# Side-chain replacements in an antibody Fv modelled against a C_GCAxxG_C_C family protein

The target is a C_GCAxxG_C_C family protein from the PVC group: MPIQKVLTAYTQERLNCAQSVLRGFQDKTGISQEAIDEARAFGGGRAYEGRCGALYAALELIKSSQAKEAMIHTFIQQAGSDKCREIRKIGKLKCIDCVRLAAEELVKLSDTNFIQ

The starting Fv, with its heavy (HC) and light (LC) chains each numbered sequentially: VH: EVQLVESGAEVKKPGASVKVSCKASGYTFTKYAMHWVRQAPGQRLEWMGWIHIKLGSTKYSQKFQDRVTITRDTSASTAYMELSSLRSEDTAIYYCARGYANLSSILSGRSTTAGIYWGQGTLVTVSS VL: QSALTQPASVSGSPGQSITISCTGTSSDVDDFDYISWFQQHPGKAPKLMLYDVSKRASGVSSRFSGSKSGNTASLTISGLQAEDEADYYCSSILEDMTWVFGGGTKLTVL

Modelled complex:
């Protein structure tokens, strides 16, 4: 259950937004635990251009440019922005809501859309 | 072994520009960001900016944004920092420092974020 | 931007332990999860000692350890040796991958 794994990682395993998304999709994508540990560096808007960590991680799990654009659009519509600082300022979604949103959108994709 | 080798010391007059190079080896150049940091004599380290090596995008410190240009040549595995309109207060040692790997590289299992490596430093002296 | 405050100097005798503090003024606790420590000998480039508060860089002696409490990170050096005499800087990576440094601490081994 990828969504439940993502939420458990965030709420119980003390992983940040980026790590939690990677953790929940680890079985599907085969990413290593070492990569998840290293992804800690990208929390708190430390991703390229200040992007939300949950979104940043989700985008890197997706191969398709079309699916990436759809994910970004969904974040802008529901969170108000794709930037961590702006999402916090707008206040529509809390960090856990962003993590859940990323997970919900990822489970909609077929396996061929994921990195191997 | 990761190495960052910077160009040699330079002496410049006020108003001139300087371009310092930083040649990387021992790792995949496009998988890591590169930072530039300077240190005036007896003073603290001062961040100037970074470049995303693969994409070429940059971020500059507000203090330097009007005068600094950071670029790279991926075929030469070399990053560059150019500082214009030099003044005596720009006399400092200029370092390149390898930043974090991008996330796509970490996910592929070929990179780590564990190491920040520094060049040896380039002394730039600005005097009349 | 966020400031990181370090004592200007600390001193210790060979064999003793010392601690160097690094205190931020920001209430953003995430900034203190990314503290790195650098050692710089005169005329040399900085060398990474610790990252992510307490993780040692490759090849760094276990005499160097790190911790944090609230808005303060600490570098502890046990079993002081003459070669530990250097400047020590803390740093943090902030939003947009911007980088901030503390003012540095000169460690003298007496």
């Amino acid at each position: 259950m990828p969504i439940q794994k993502v939420l458990t990682a965030y709420t119980q395993e003390r992983l940040n937004c980026a790590q939690s998304v990677l953790r929940g999709f680890q079985d599907k994508t085969g990413i290593s635990q070492e990569a998840i540990d290293e992804a800690r560096a990208f929390g708190g808007g430390r991703a390229y251009e200040g992007r939300c960590g949950a979104l940043y991680a989700a985008l890197e799990l997706i191969k398709s440019s079309q699916a990436k654009e759809a994910m970004i659009h969904t974040f802008i519509q529901q969170a108000g922005s794709d930037k961590c600082r702006e999402i916090r300022k707008i206040g529509k979604l809390k960090c856990i809501d962003c993590v859940r949103l990323a997970a919900e959108e990822l489970v909609k994709l077929s396996d061929t859309n994921f990195i191997q | 072994e990761v190495q960052l080798v910077e160009s040699g010391a330079e002496v410049k007059k006020p108003g001139a520009s300087v371009k310092v190079s930083c040649k990387a080896s021992g790792y995949t150049f496009t998988k890591y960001a590169m930072h530039w940091v300077r240190q005036a004599p007896g003073q603290r380290l001062e961040w100037m900016g970074w470049i995303h090596i693969k994409l070429g995008s940059t971020k500059y410190s507000q203090k330097f944004q009007d005068r600094v240009t950071i670029t790279r040549d991926t075929s030469a595995s070399t990053a560059y920092m150019e500082l214009s309109s030099l003044r005596s207060e720009d006399t400092a040692i200029y370092y390149c420092a390898r930043g974090y790997a991008n996330l796509s590289s970490i996910l592929s299992g070929r990179s780590t974020t564990a190491g920040i490596y520094w060049g040896q430093g380039t002394l730039v002296t600005v005097s009349s | 931007q966020s400031a990181l405050t370090q004592p200007a100097s600390v001193s210790g005798s060979p064999g003793q332990s010392i601690t160097i503090s690094c205190t931020g003024t920001s209430s953003d606790v995430d900034d203190f999860d990314y503290i790195s420590w650098f050692q710089q000998h005169p005329g040399k480039a900085p060398k990474l000692m610790l990252y992510d508060v307490s993780k040692r860089a490759s090849g760094v002696s276990s005499r160097f350890s790190g911790s944090k409490s609230g808005n303060t990170a600490s570098l502890t050096i046990s079993g002081l040796q003459a070669e530990d005499e250097a400047d020590y800087y803390c740093s943090s990576i902030l939003e947009d991958m911007t980088w901030v440094f503390g003012g540095g601490t000169k460690l003298t081994v007496l």

All structures and binding outcomes described here are computational predictions, and none comes from an experiment.

## 1. HC I106G, LC D31N and LC Y34R

Together, HC I106G, LC D31N and LC Y34R probably leave the Fv binding far less tightly. In the starting design, HC I106 rests against target A35, E38 and F42, and LC D31 forms a salt bridge with target R46. LC Y34 lies against target R40, A41 and R46 and hydrogen-bonds to the R40 backbone.

The candidate cannot be placed reliably, so lost packing, lost negative charge and a new arginine near target arginines are all possible causes. The starting design remains the template, the best design so far, on which the next candidate is built.

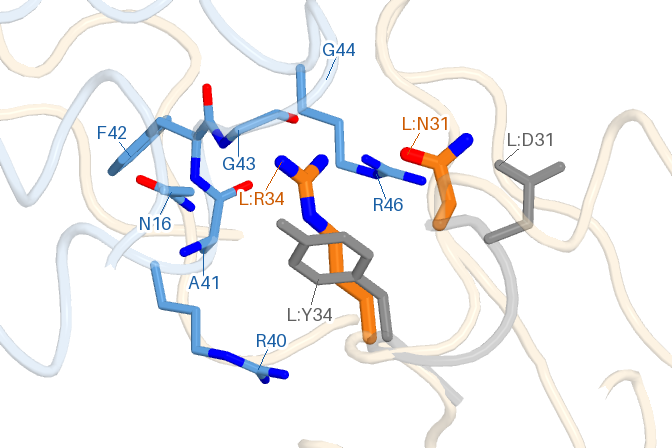
LC Y34R and D31N overlaid on the template's pose near target R40, A41 and R46, with old side chains gray, new ones orange and target residues blue. The close-ups each come from a single predicted structure, whose polar contacts are dashed; the description keeps to bonds found in a majority of the models.

## 2. HC L103V

HC L103V likely disfavors complex formation strongly. This CDR-H3 leucine sits against target F42, Y56, A57 and E60, with its backbone hydrogen-bonded to Y56. Valine yields no dependable model. Although also hydrophobic, it is shorter and branches closer to the backbone, so it may fit this surface poorly. Leucine is retained.

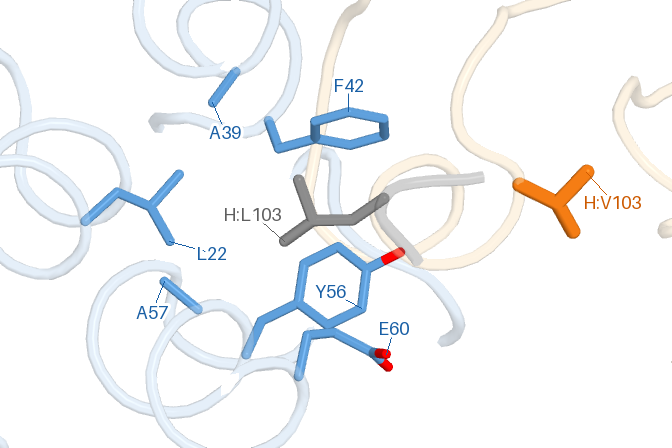
HC L103V overlaid on the template's pose among target F42, Y56, A57 and E60.

## 3. HC S111A

Within the binder, HC S111A increases the predicted affinity. The CDR-H3 serine only grazes target E38, and alanine makes no persistent contact, so the contacts do not explain the gain. This candidate becomes the template.

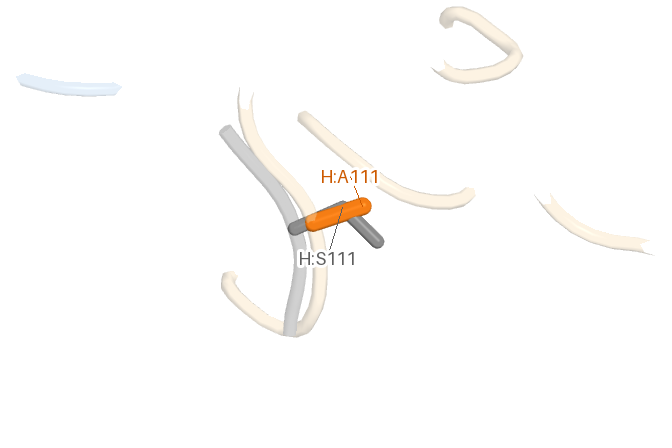
HC S111A, with no target residue close enough to be drawn.

## 4. HC S104R and LC M97K

The sequence containing HC S104R and LC M97K is predicted to bind more loosely. HC S104 hardly reaches target E60, whereas arginine forms a salt bridge with it, hydrogen-bonds to the E60 and I62 backbones and contacts I115, while approaching the like charge of K68. In CDR-L3, LC M97 leans on target R46; lysine instead bonds to the A41 and R46 backbones and lies against F42 and Y48.

Contacts shift elsewhere too. LC D30 gains a salt bridge with target R40, but the hydrogen bonds from HC L103 to target Y56 and from HC T113 to target E38 disappear. Such losses may outweigh the gains, and neither replacement is adopted here.

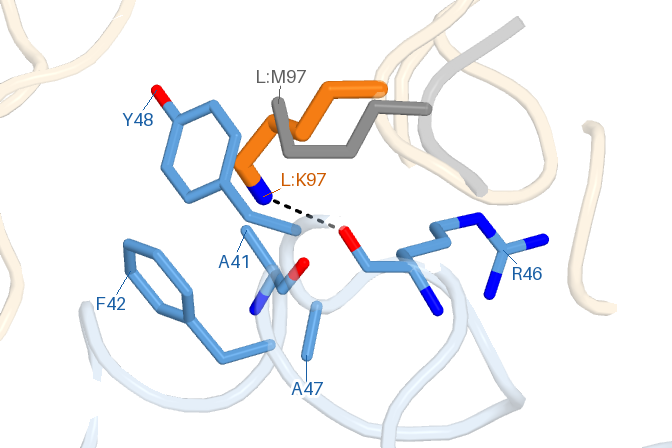
LC M97K beside target A41, F42, R46 and Y48.

## 5. HC G56D and LC M97K

In essence, HC G56D with LC M97K pushes predicted binding downward. HC position 56, in CDR-H2, has no lasting target contact before or after. The lysine again bonds to the backbones of target A41 and R46, while HC L103 loses its hydrogen bond to target Y56, and HC T112 and T113 lose theirs to target E38. A loosened CDR-H3 is a plausible cause, though neither replacement is isolated. The template stands.

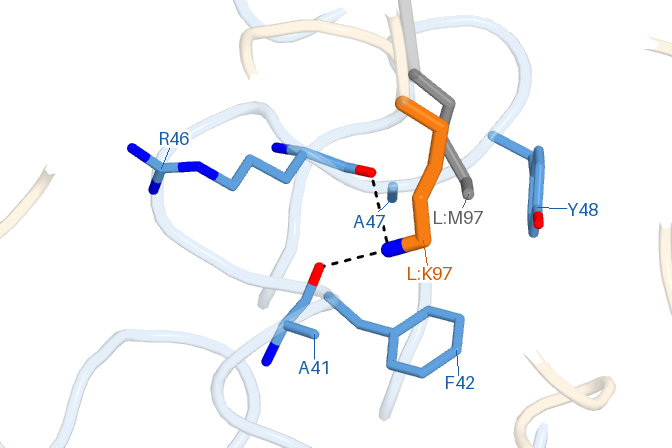
LC M97K with target A41, F42 and R46 to Y48.

## 6. HC S104R and LC I93T

The computed effect of HC S104R with LC I93T on binding is roughly neutral. The arginine gains a salt bridge with target E60, again near K68. Threonine keeps the backbone hydrogen bond that LC I93 makes to target R46 but loses the packing there. The two effects may cancel, or both may be small, and the template is unchanged.

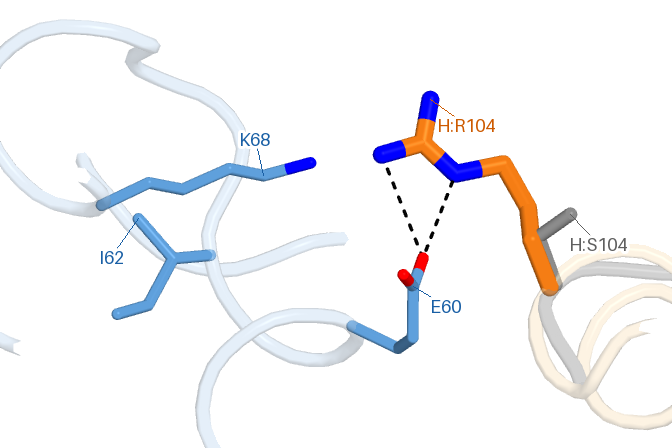
HC S104R near target E60, I62 and K68.

## 7. HC S57A, HC L107Y and HC A114S

HC S57A, L107Y and A114S probably leave the Fv holding the target much less tightly. HC S57 and A114 only brush target Y48 and E38, respectively, whereas HC L107 nestles among target L22, I31, E60 and I115. Tyrosine may be too bulky or polar for that largely aliphatic patch, but without a reliable structure or separate replacements this remains conjecture. All three are discarded.

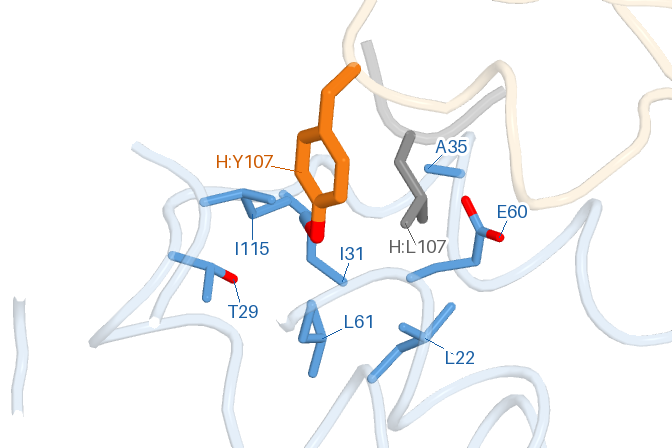
HC L107Y among target L22, I31, E60 and I115.

## 8. LC Y34W and LC M97D

LC Y34W with LC M97D likely disfavors complex formation by a wide margin. Both original residues contact target R46, and the tyrosine also bonds to the target's R40 backbone. Tryptophan is larger and lacks the hydroxyl, while aspartate puts a short, charged group where methionine supplies nonpolar contact. The modelled complex is too uncertain to test either explanation, and the pair is dropped.

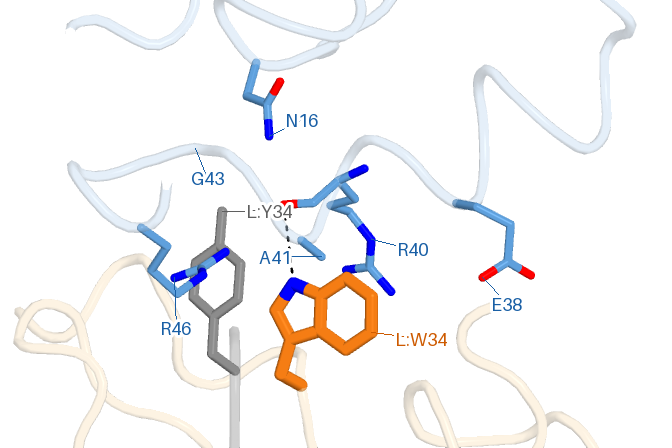
LC Y34W beside target R40, A41 and R46.

## 9. HC L103N and LC L94D

Within the Fv, HC L103N and LC L94D sharply decrease the expected affinity. LC L94 has only marginal contact with target R46, while HC L103 lies against the target aromatics F42 and Y56. No trustworthy placement emerges. A polar amide plausibly suits that surface poorly, although the aspartate may contribute. Both leucines stay.

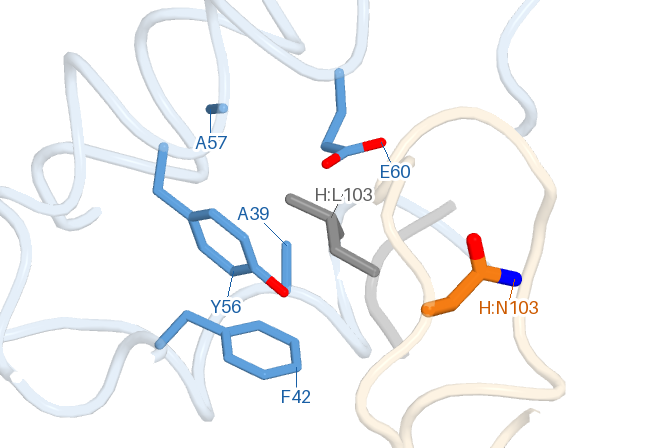
HC L103N overlaid on the template's pose near target F42, Y56 and E60.

## 10. LC Y34L and LC M97K

The sequence containing LC Y34L and LC M97K is predicted to bind far more tightly. Leucine gives up the tyrosine's hydrogen bond but fits against target R40, A41 and R46. Lysine exchanges methionine's packing for bonds to the target's A41 and R46 backbones and contact with F42 and Y48. Nearby, LC D30 gains a backbone hydrogen bond to target R46, and LC D31 loses its salt bridge.

The lysine makes much the same contacts in candidates 4 and 5, so its partner replacement appears to matter. Leucine may help by itself or by accommodating the lysine against the same target residues. Both enter the template.

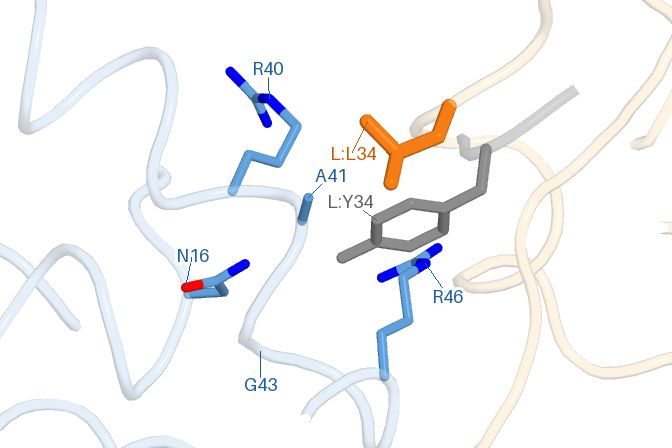
LC Y34L next to target R40, A41 and R46.

## 11. HC N102S and LC D96N

Overall, HC N102S with LC D96N pushes computed binding steeply downward. Either residue at HC position 102 only skims target F42. LC N96 keeps the aspartate's hydrogen bonds to the backbones of target G45 and E49, along with its packing against E49. These unchanged contacts do not explain the loss, and the template is kept.

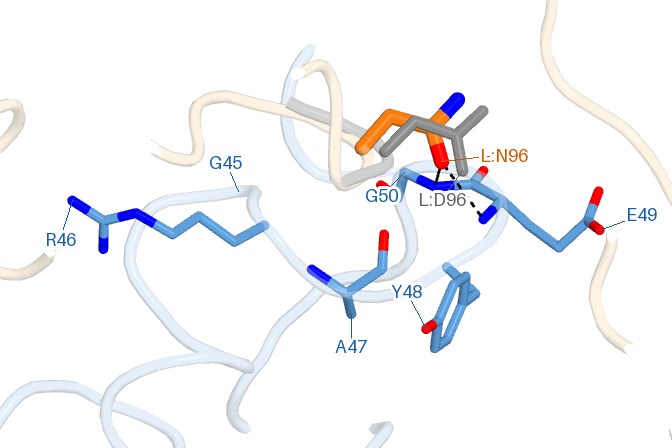
LC D96N alongside the target loop from G45 to G50.

## 12. HC W50I, LC L34Y and LC D96S

The predicted effect of HC W50I, LC L34Y and LC D96S on binding is strongly unfavorable. HC W50 in CDR-H2 lies against target Y48, which isoleucine scarcely reaches. LC S96 bonds to the backbone of target G50 in place of E49. With tyrosine restored, its hydrogen bond to target R40 returns, while LC K97 loses one to target R46. Lost aromatic packing, lost charge and the reversion could each contribute, and none is carried forward.

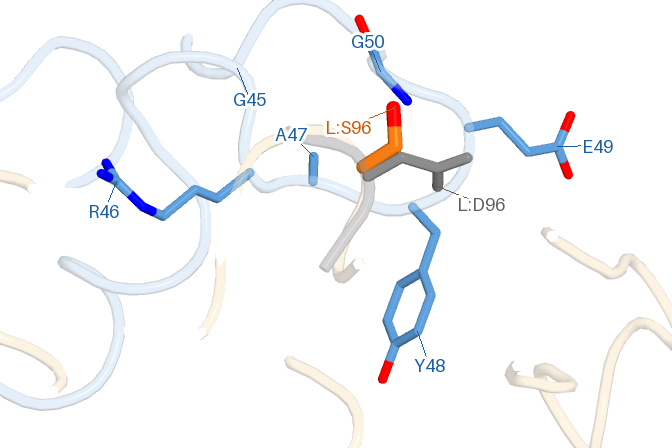
LC D96S near target G45, E49 and G50.

## 13. HC K31R, HC S104R and HC S108T

HC K31R, S104R and S108T probably leave the Fv binding more tightly. HC R104 turns a faint contact with target E60 into a salt bridge, bonds to the E60 and I62 backbones and rests against I115, despite the nearby K68. HC T108 lightly meets target I115 and Q116, which the serine does not, and the HC L107 backbone gains a hydrogen bond to Q116. HC position 31 has no steady contact either way.

Broader CDR-H3 engagement may explain the gain, but no single replacement can be credited. All three join the template.

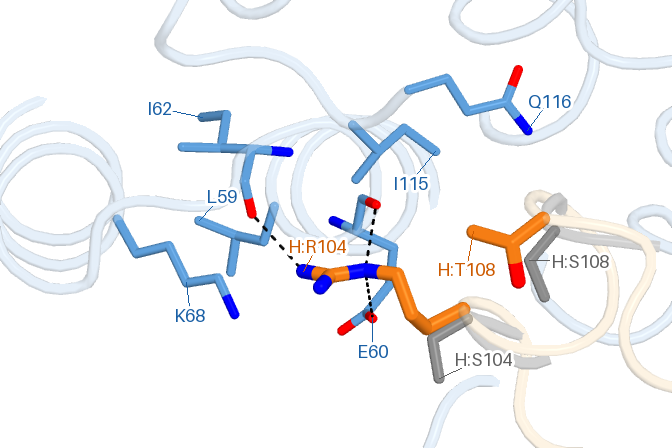
HC S104R and S108T near target E60, I62, K68, I115 and Q116.

## 14. HC L103F

HC L103F likely disfavors complex formation severely. The template's leucine fits among target A39, F42, Y56 and E60, whereas phenylalanine gives no credible binding arrangement. Taken with the valine result, this suggests that the site selects for shape as well as hydrophobicity. Leucine remains.

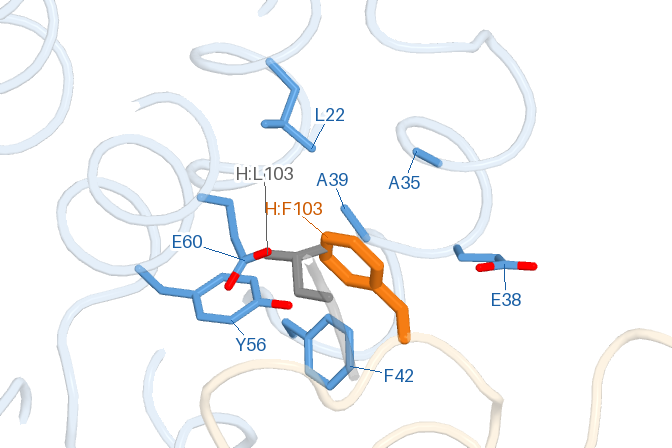
HC L103F among target A39, F42, Y56 and E60.

## The resulting design and the target's preferences

The best design is candidate 13, which carries HC K31R, S104R, S108T and S111A with LC Y34L and M97K. Its interface is modelled with confidence, and it is predicted to bind far better than the starting Fv.

Its sequence is: VH: EVQLVESGAEVKKPGASVKVSCKASGYTFTRYAMHWVRQAPGQRLEWMGWIHIKLGSTKYSQKFQDRVTITRDTSASTAYMELSSLRSEDTAIYYCARGYANLRSILTGRATTAGIYWGQGTLVTVSS VL: QSALTQPASVSGSPGQSITISCTGTSSDVDDFDLISWFQQHPGKAPKLMLYDVSKRASGVSSRFSGSKSGNTASLTISGLQAEDEADYYCSSILEDKTWVFGGGTKLTVL

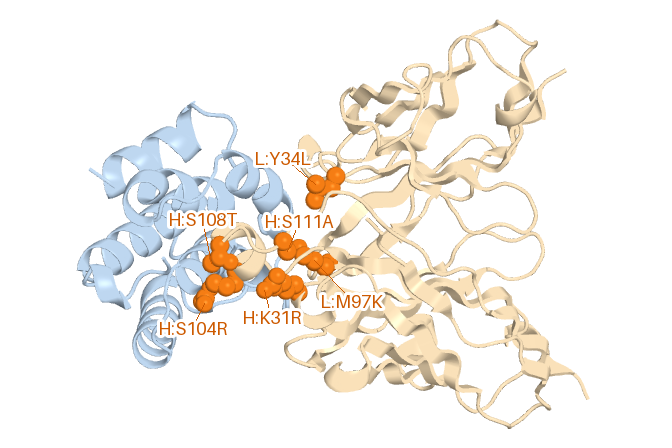
The whole final complex, with the target pale blue, the binder pale orange and side chains that differ from the start as orange spheres.

In CDR-H3, the predictions most clearly favor leucine at HC 103, against target F42 and Y56. They also support aliphatic side chains at HC 106 and 107, on evidence from combined replacements, and alanine over serine at HC 111. Arginine at HC 104 complements target E60, but accompanies a gain only alongside HC R31 and T108 on the later template.

Around target R40 to G50, the predictions favor leucine at LC 34 paired with a lysine at LC 97 that reaches the target backbone. Less directly, they support keeping tryptophan at HC 50, asparagine at HC 102 and aspartate at LC 96. LC D33 and E95, never varied, supply acidic partners for target R40 and R85.

The replacements to avoid are valine or phenylalanine at HC 103 and, more tentatively, asparagine there, glycine at HC 106, tyrosine at HC 107, arginine or tryptophan at LC 34 and aspartate at LC 97. On balance, the predictions favor closely fitting aliphatic side chains, bordered by polar groups that meet the target's backbone and charges.